# Sequence changes in a minibinder against a Mobiluncus tail terminator

Target, the tail terminator from Mobiluncus: MSDYPILEPVFIAFLQEKFPDVKIMLAPDEYTMGGGRFAGLTCRMLPVQGTSGFQATLDVDVFDIDRTRLMETAYEMIRLLYVGQNEGRFPHVSYLEVSSLPTLVRNPTPTQATRVASFAVDIAGHYRGA

Starting binder: DLDDFYHDLLKELRKHLRKNGISDQIASKILKKFHKFFMFLQQFLKKKKDDDDDDDDDDDDDKDYEEKPKSALHRFFLILLKLV

Folding the sequences together gives this model.
């Protein structure tokens, strides 16, 4: 019997391997702004009716005090996600495609040094063996 | 099993795209088309089985042979390879 894969751990492990200086984690309900480098991931999945397929969206929020490094990190994450997908590093995933390029989030708290950039990736895949 | 064939074909397609130096973004667009075709094929085959069940109580073993439409998958795979 096929089960939907749990995608977040796979992407977290992959990005953590590639960015050892950035803490890669599941997006919490609230972020603790400690001044370090980190990223939160959320993955929303929907089945494709009548198939063994699924669609998903991976939302990534990247945090850093250095604005330039923040944007470079976000774009590099996208590049490496494409490389990883095309190397078959993500089980059950057929393809991924960036749907929102990194965008700096307006800082609603001017005294806060940490900046945030967000990007999104569309994902599709299917279960193995049913 | 169709899912196993899809996984094997996807693996070989990725290998072929990398061997020919296809950019990662273009490779993902090609994989997207392959994925959509596979989803369509699953829906088509499911509808064909439902129609056969509604038609009669037929018990022939030819049904097993016809449940592997590998010519359609191979034709689509060959089209994708020609793009590379």
């Amino acid at each position: 019997m096929s089960d939907y894969p749990i995608l977040e751990p796979v992407f977290i492990a992959f990005l953590q391997e590639k960015f050892p200086d950035v803490k890669i984690m599941l997006a919490p309900d609230e972020y603790t702004m400690g001044g370090g480098r980190f990223a939160g991931l959320t993955c929303r999945m929907l089945p494709v009716q009548g198939t063994s397929g699924f669609q998903a969206t991976l939302d990534v929020d990247v945090f850093d005090i250095d604005r330039t490094r923040l944007m470079e990190t976000a774009y590099e994450m996208i590049r490496l996600l494409y490389v990883g997908q095309n190397e078959g590093r993500f089980p059950h995933v057929s393809y991924l495609e960036v749907s929102s390029l990194p965008t700096l989030v307006r800082n609603p708290t001017p005294t806060q040094a940490t900046r945030v950039a967000s990007f999104a990736v569309d994902i599709a895949g299917h279960y193995r063996g049913a | 099993d169709l899912d196993d064939f899809y996984h094997d074909l996807l693996k070989e397609l990725r290998k072929h795209l990398r061997k020919n130096g296809i950019s990662d973004q273009i490779a993902s667009k090609i994989l997207k088309k392959f994925h959509k075709f596979f989803m369509f094929l699953q829906q088509f085959l499911k509808k064909k089985k439902d129609d056969d069940d509604d038609d009669d109580d037929d018990d022939d073993d030819d049904k097993d042979y016809e449940e592997k439409p590998k010519s359609a998958l191979h034709r689509f795979f060959l089209i994708l390879l020609k793009l590379v």

All structures and the effects of each change were inferred by computational prediction, not measured.

## Asp3→Glu, Leu10→Ala, Gln42→Tyr

The candidate carrying Asp3→Glu, Leu10→Ala and Gln42→Tyr underperformed the starting binder in silico. Binder Asp3 and Gln42 had both hydrogen-bonded to target Ser52, while binder Leu10 had rested against target Ser94. The candidate could not be placed reliably on the target, so its contacts were unknown. The starting binder remained the working design.

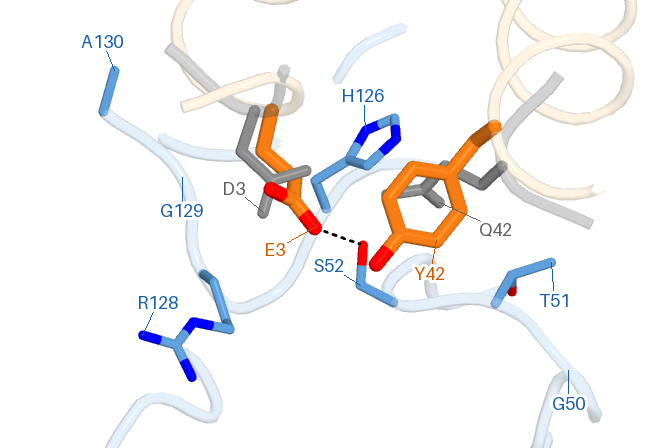
Asp3→Glu and Gln42→Tyr near target Thr51, Ser52 and Arg128, with old side chains gray, new ones orange and target residues blue. These views use one predicted model apiece and draw its polar contacts as dashes; the discussion ignores those that don't recur across predictions.

## Ser28→Gln, Met39→Ile, Leu78→Lys

With Ser28→Gln, Met39→Ile and Leu78→Lys, the modelled interface improved, and this candidate became the working design. In the binder's second helix, Gln28 kept serine's contact with target Tyr82 and its hydrogen bond to the Leu96 backbone. The longer amide also reached target Gln85 and Tyr95 and hydrogen-bonded to Asn86.

Binder Ile39 touched target Thr51 but no longer Gly53, and binder position 78 had no lasting target contact before or after. Elsewhere, binder Asp24 gained packing against target Asn86, while binder Tyr6 and Arg14 lost hydrogen bonds. Glutamine's reach was a plausible source of the gain, though it was not isolated.

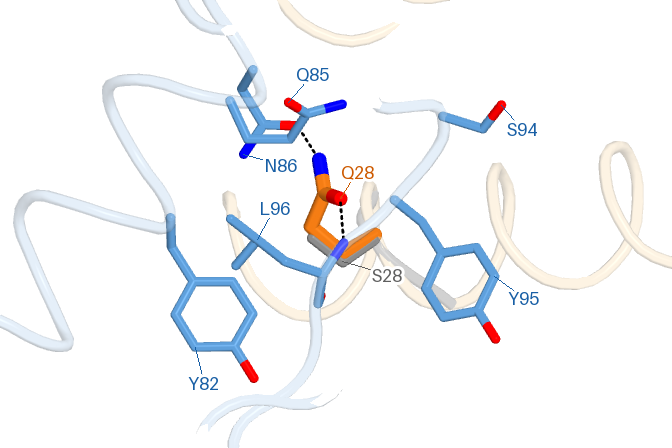
Ser28→Gln among target Tyr82, Gln85, Asn86, Tyr95 and Leu96.

## His7→Met

His7→Met was predicted to weaken binding and was dropped. This first-helix position exchanged a contact with target Arg128 for one with His126. Giving up the arginine may have mattered in this background, but the contacts offered no firm explanation.

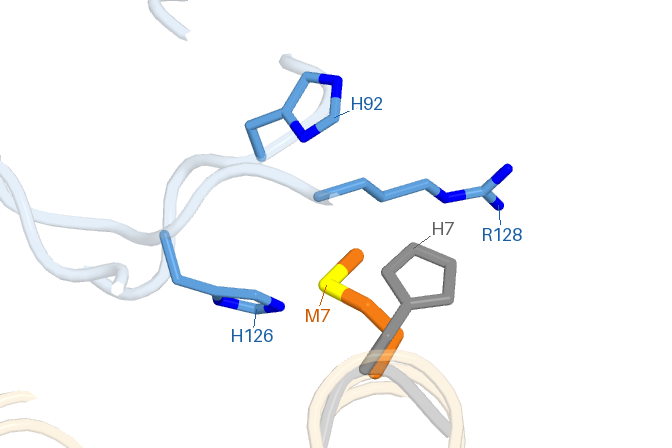
His7→Met beside target His126 and Arg128.

## Arg18→Asn, Asp24→Phe, Gln42→Leu

Combining Arg18→Asn, Asp24→Phe and Gln42→Leu made the modelled interface deteriorate sharply. Binder Arg18 and Asp24 had hydrogen-bonded to target Asn86, and binder Gln42 to target Ser52. Phenylalanine and leucine side chains cannot form those bonds, a possible reason that no dependable complex emerged.

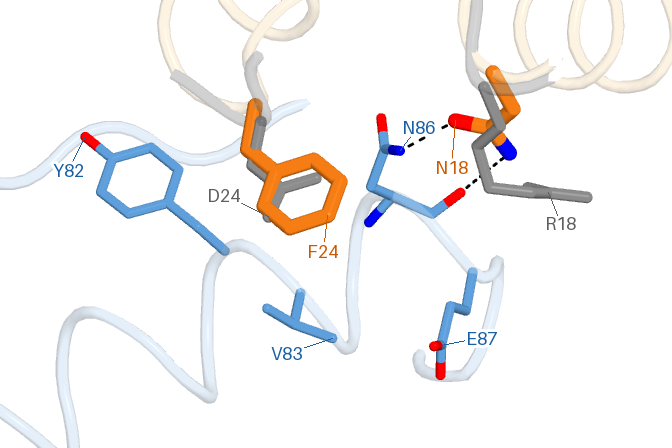
Asp24→Phe and Arg18→Asn near target Tyr82, Asn86 and Glu87.

## Arg14→Tyr, Gln28→Asn, Lys36→Gln

The candidate with Arg14→Tyr, Gln28→Asn and Lys36→Gln was expected to be a much weaker binder. Binder Arg14 had lain against target Asn86 and Gly88, binder Gln28 had bridged target Asn86 and Leu96, and binder Lys36 had only grazed target Tyr95. The new arrangement was too uncertain to show which change mattered.

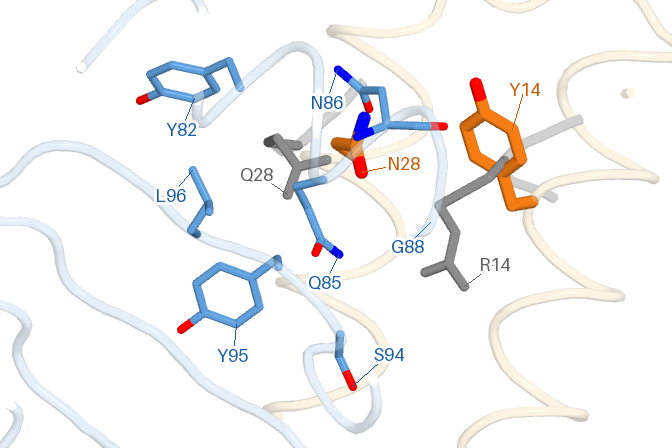
Gln28→Asn and Arg14→Tyr, overlaid on the earlier pose, near target Asn86, Gly88 and Leu96.

## Asp3→Asn, Asp24→Leu, Leu31→Asn

Together, Asp3→Asn, Asp24→Leu and Leu31→Asn underperformed the working design in silico. Binder Leu24 preserved the packing against target Tyr82, Val83 and Asn86, but the hydrogen bonds to Asn86 from this position and from binder Arg18 disappeared. Binder Asn3 lost the bond to target Ser52 and the contact with Arg128, while binder position 31 stayed marginal. Packing apparently could not replace the polar contacts.

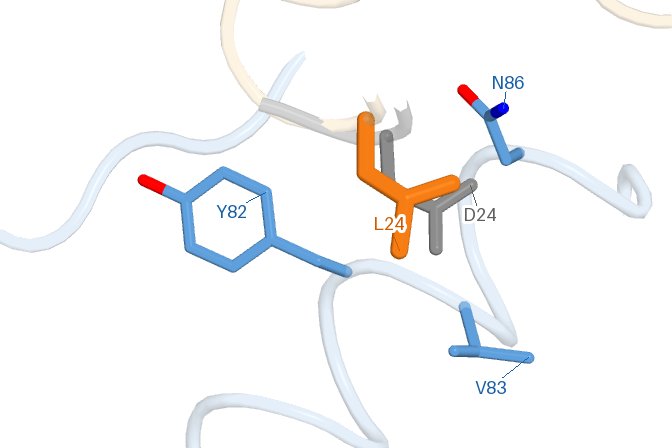
Asp24→Leu beside target Tyr82, Val83 and Asn86.

## Arg14→Tyr, Leu31→Phe, Gln43→Asn

Arg14→Tyr, Leu31→Phe and Gln43→Asn were predicted to weaken binding greatly. Binder Arg14 and Leu31 had both been near target Asn86, and binder Gln43 had touched target Thr51. Two aromatic rings may have crowded the Asn86 region, although there was no trustworthy structure to confirm this.

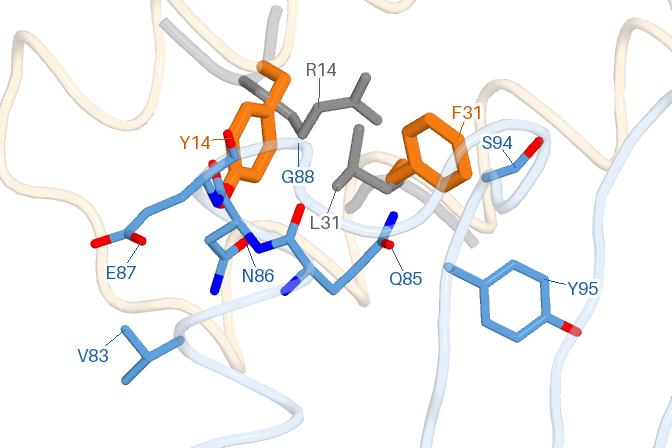
Arg14→Tyr and Leu31→Phe, overlaid on the earlier pose, near target Asn86, Ser94 and Tyr95.

## Asp3→Glu, Arg14→Ile, Gln42→Tyr

After Asp3→Glu, Arg14→Ile and Gln42→Tyr, the modelled interface deteriorated severely. As in the first candidate, both binder partners of target Ser52 were replaced and the binder found no clear placement. The simultaneous loss of binder Arg14, beside target Asn86 and Gly88, left the cause ambiguous.

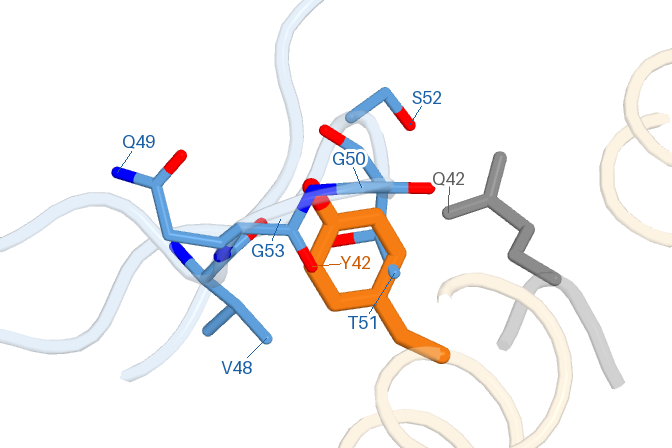
Gln42→Tyr, overlaid on the earlier pose, beside target Thr51 and Ser52.

## Tyr6→Gln, Gln28→Glu, Lys36→Gly

The set Tyr6→Gln, Gln28→Glu and Lys36→Gly heavily underperformed in silico, and its contacts could not be resolved. Binder Tyr6 had leaned on target His126. Glutamate lacks the hydrogen-bond donor that binder Gln28 probably offered the target Leu96 backbone, and glycine tends to loosen helices, so several explanations remained open.

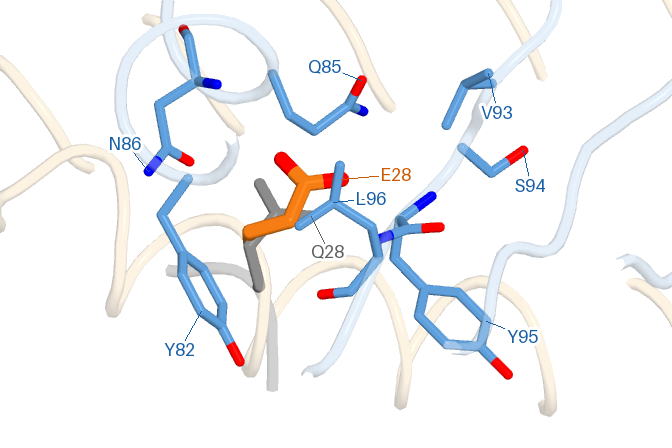
Gln28→Glu, overlaid on the earlier pose, among target Tyr82, Asn86 and Leu96.

## Gln28→Asn

On its own, Gln28→Asn was predicted to weaken binding. Asparagine still touched target Tyr82 and Tyr95 and bonded to the Leu96 backbone, but no longer reached Gln85 or Asn86. Binder Arg14 regained bonds to the target Gln85 and Val93 backbones without making up the difference. Glutamine's extra methylene thus seemed necessary to span this site, and Gln28 stayed.

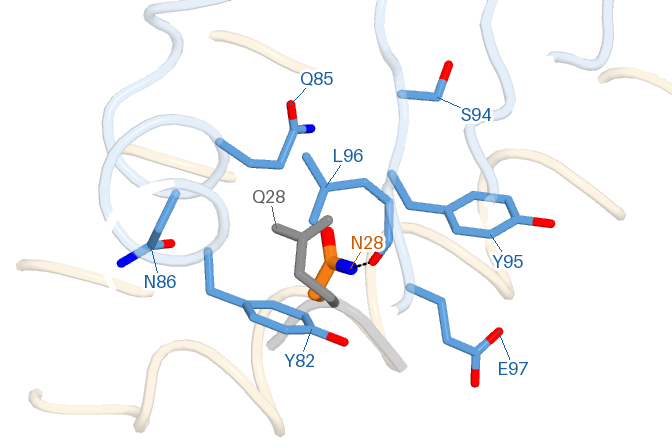
Gln28→Asn among target Tyr82, Gln85, Asn86 and Leu96.

## Gln43→Tyr

Gln43→Tyr gave a candidate expected to be a weaker binder. Tyrosine only brushed target Thr51, where glutamine had packed, and binder Phe38 lost its contact with target His126. The rigid ring may have fitted poorly against this loop.

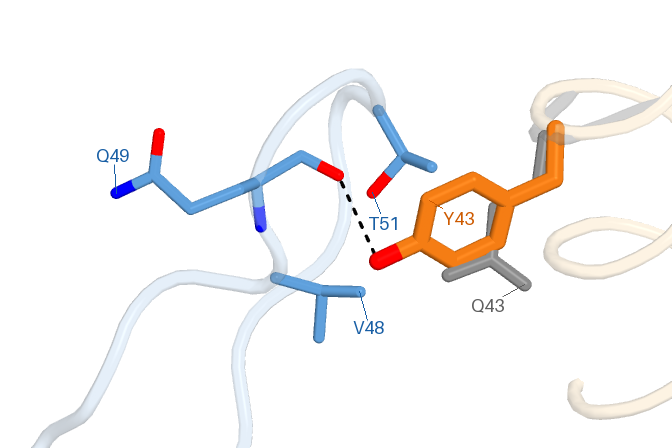
Gln43→Tyr near target Val48, Gln49 and Thr51.

## Arg18→Glu, Asp24→Glu, Gln42→Lys

Arg18→Glu, Asp24→Glu and Gln42→Lys caused a large deterioration of the modelled interface. All three original side chains had formed hydrogen bonds, to target Asn86 or Ser52. Their replacements were polar but differed in length or charge, which suggested that polarity alone was insufficient. No credible binding arrangement was found.

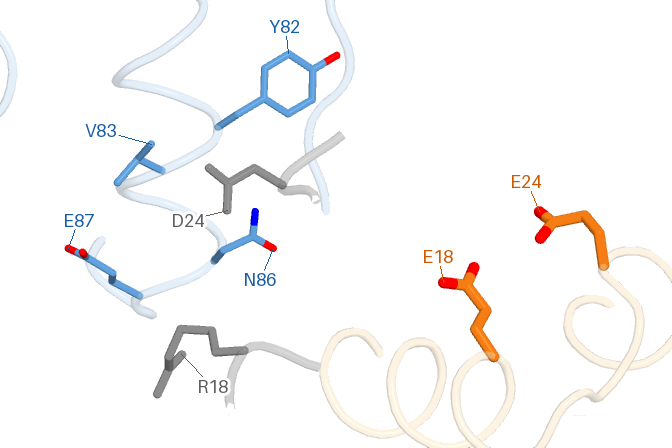
Asp24→Glu and Arg18→Glu, overlaid on the earlier pose, near target Tyr82, Asn86 and Glu87.

## Gln25→Asp, Ala27→Val, His35→Asn

With Gln25→Asp, Ala27→Val and His35→Asn, binding was predicted to weaken substantially. Binder His35 had hydrogen-bonded to target Ser94 and nestled against Tyr95, Ala124 and Gly125. Binder Gln25 had touched target Tyr82, and binder Ala27 had skimmed target Asn86. Losing the imidazole ring was a plausible cause, but the candidate's placement was unreliable.

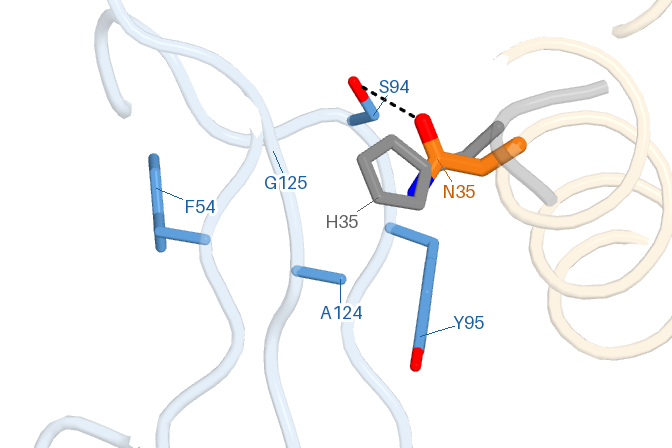
His35→Asn beside target Ser94, Tyr95, Ala124 and Gly125.

## Arg14→Ser, Lys36→Asp, Gln43→Leu

The candidate bearing Arg14→Ser, Lys36→Asp and Gln43→Leu underperformed by a wide margin in silico. Serine was probably too short to reproduce binder Arg14's contacts with target Asn86 and Gly88. Without a well-defined complex, that effect could not be separated from the changes near target Tyr95 and Thr51.

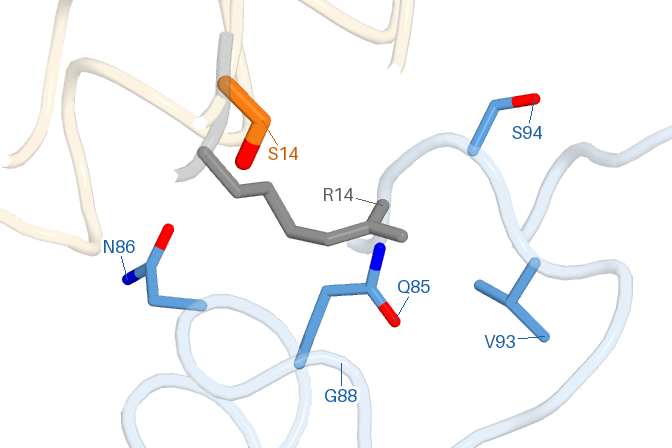
Arg14→Ser, overlaid on the earlier pose, near target Asn86 and Gly88.

## His7→Met, Leu10→His, Lys15→Gln

His7→Met, Leu10→His and Lys15→Gln were predicted to strengthen binding greatly, and all three entered the working design. Binder His10 kept leucine's packing against target Ser94 and added a hydrogen bond to its backbone. Binder Met7 touched both target His126 and Arg128, while binder position 15 still made no stable contact.

Binder Tyr6 regained its bond to target Ser94. Target Asn86 gained a backbone bond from binder Arg14 and packing from Arg18, although binder Ile39, Gln43 and Lys46 lost packing at target Gly50 or Thr51. Since His7→Met alone had underperformed, His10 was the likeliest contributor, but it was not tested separately.

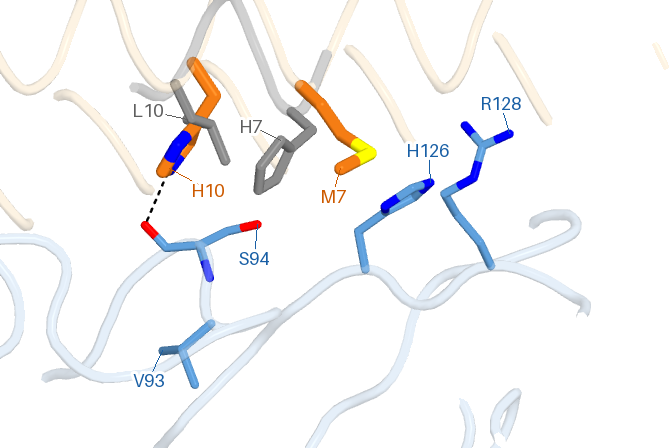
His7→Met and Leu10→His near target Ser94, His126 and Arg128.

## Arg14→Thr, Gln28→Val, His35→Tyr

Against the new working design, Arg14→Thr, Gln28→Val and His35→Tyr strongly underperformed in silico. Short, branched residues replaced two long side chains that had bonded to target Asn86, and a larger ring replaced the histidine at target Ser94. Lost reach or crowding could have explained the absence of a convincing complex.

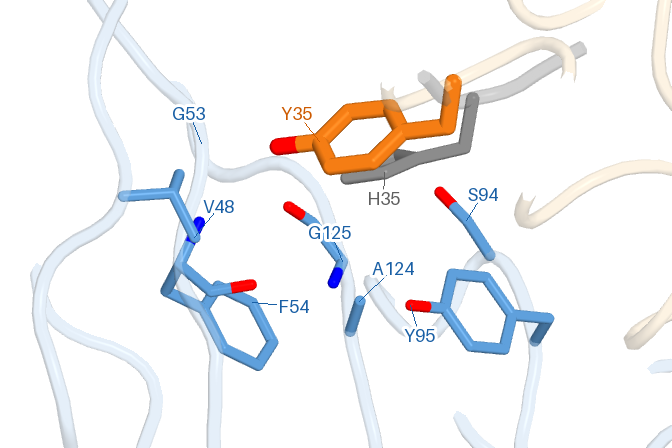
His35→Tyr, overlaid on the earlier pose, beside target Ser94, Tyr95 and Ala124.

## Gln43→Leu

Taken alone, Gln43→Leu outperformed the working design in silico and was kept. Glutamine had by then only grazed target Gln49 and Gly50. Leucine settled against target Thr51, as did binder Ile39, although binder Gln42 lost its hydrogen bonds to that threonine. A medium-sized aliphatic side chain may have suited Thr51's methyl group better than tyrosine had. Leucine's earlier appearance in a much poorer candidate probably reflected its companion changes or the older background.

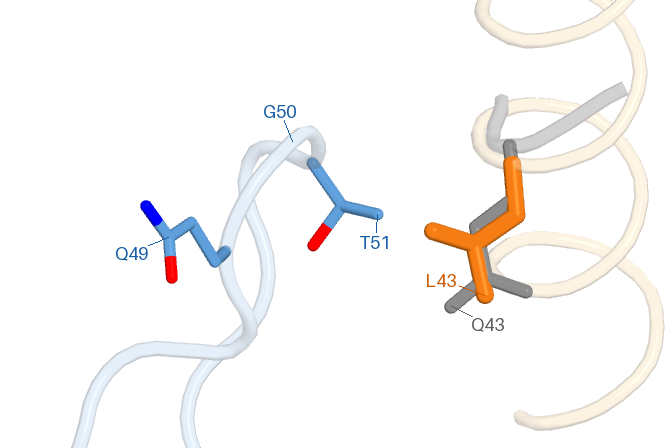
Gln43→Leu beside target Gln49, Gly50 and Thr51.

## Tyr6→Pro, Gln28→Val, Ile39→Leu

The candidate with Tyr6→Pro, Gln28→Val and Ile39→Leu was expected to be a far weaker binder and was discarded. Proline removed the hydroxyl that had bonded to target Ser94 and may have distorted the first helix. Valine could not reproduce the bonds to target Asn86 and Leu96. The effect at target Thr51 was unreadable because the binder's position was uncertain.

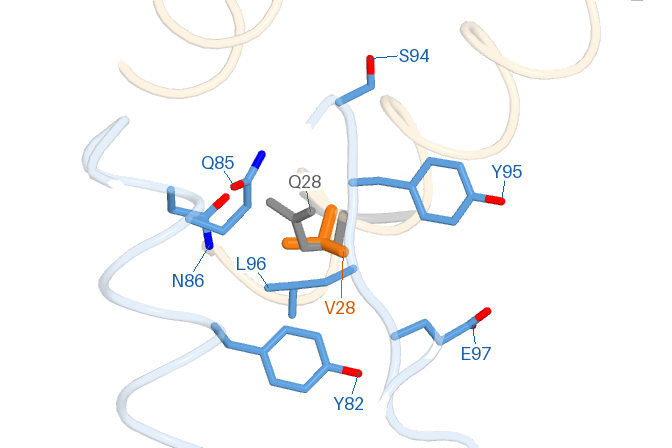
Gln28→Val, overlaid on the earlier pose, among target Tyr82, Asn86 and Leu96.

## The resulting design and the target's preferences

The best design carried His7→Met, Leu10→His, Lys15→Gln, Ser28→Gln, Met39→Ile, Gln43→Leu and Leu78→Lys. It far outperformed the starting binder in silico, and its interface was predicted with confidence.

Final binder: DLDDFYMDLHKELRQHLRKNGISDQIAQKILKKFHKFFIFLQLFLKKKKDDDDDDDDDDDDDKDYEEKPKSALHRFFKILLKLV

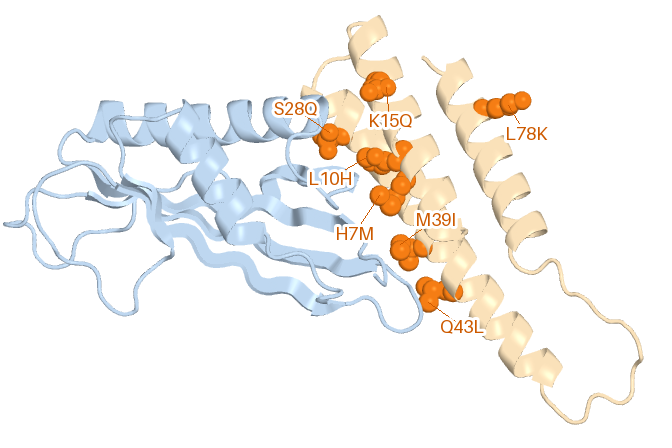
The final complex, with the target pale blue, the binder pale orange and side chains that differ from the start as orange spheres.

The predictions favored two binder helices presenting polar side chains of well-matched length. Binder Gln28 spanned target Asn86 and Leu96, with binder Asp24 and Arg14 also bonding to Asn86. Binder Tyr6, His10 and His35 surrounded target Ser94 with hydrogen-bonding rings, and binder Lys29 and Lys32 formed salt bridges with target Glu97. At the target loop, the favored pattern was polar binder Asp3 and Gln42 for Ser52, and aliphatic binder Ile39 and Leu43 for Thr51.

Single changes argued against shortening binder Gln28, placing tyrosine at position 43, or introducing Met7 alone. Less directly, because the changes came in groups, the predictions disfavored replacing binder Asp3, Arg14, Asp24, His35 or Gln42, and putting proline or glycine into the contacting helices.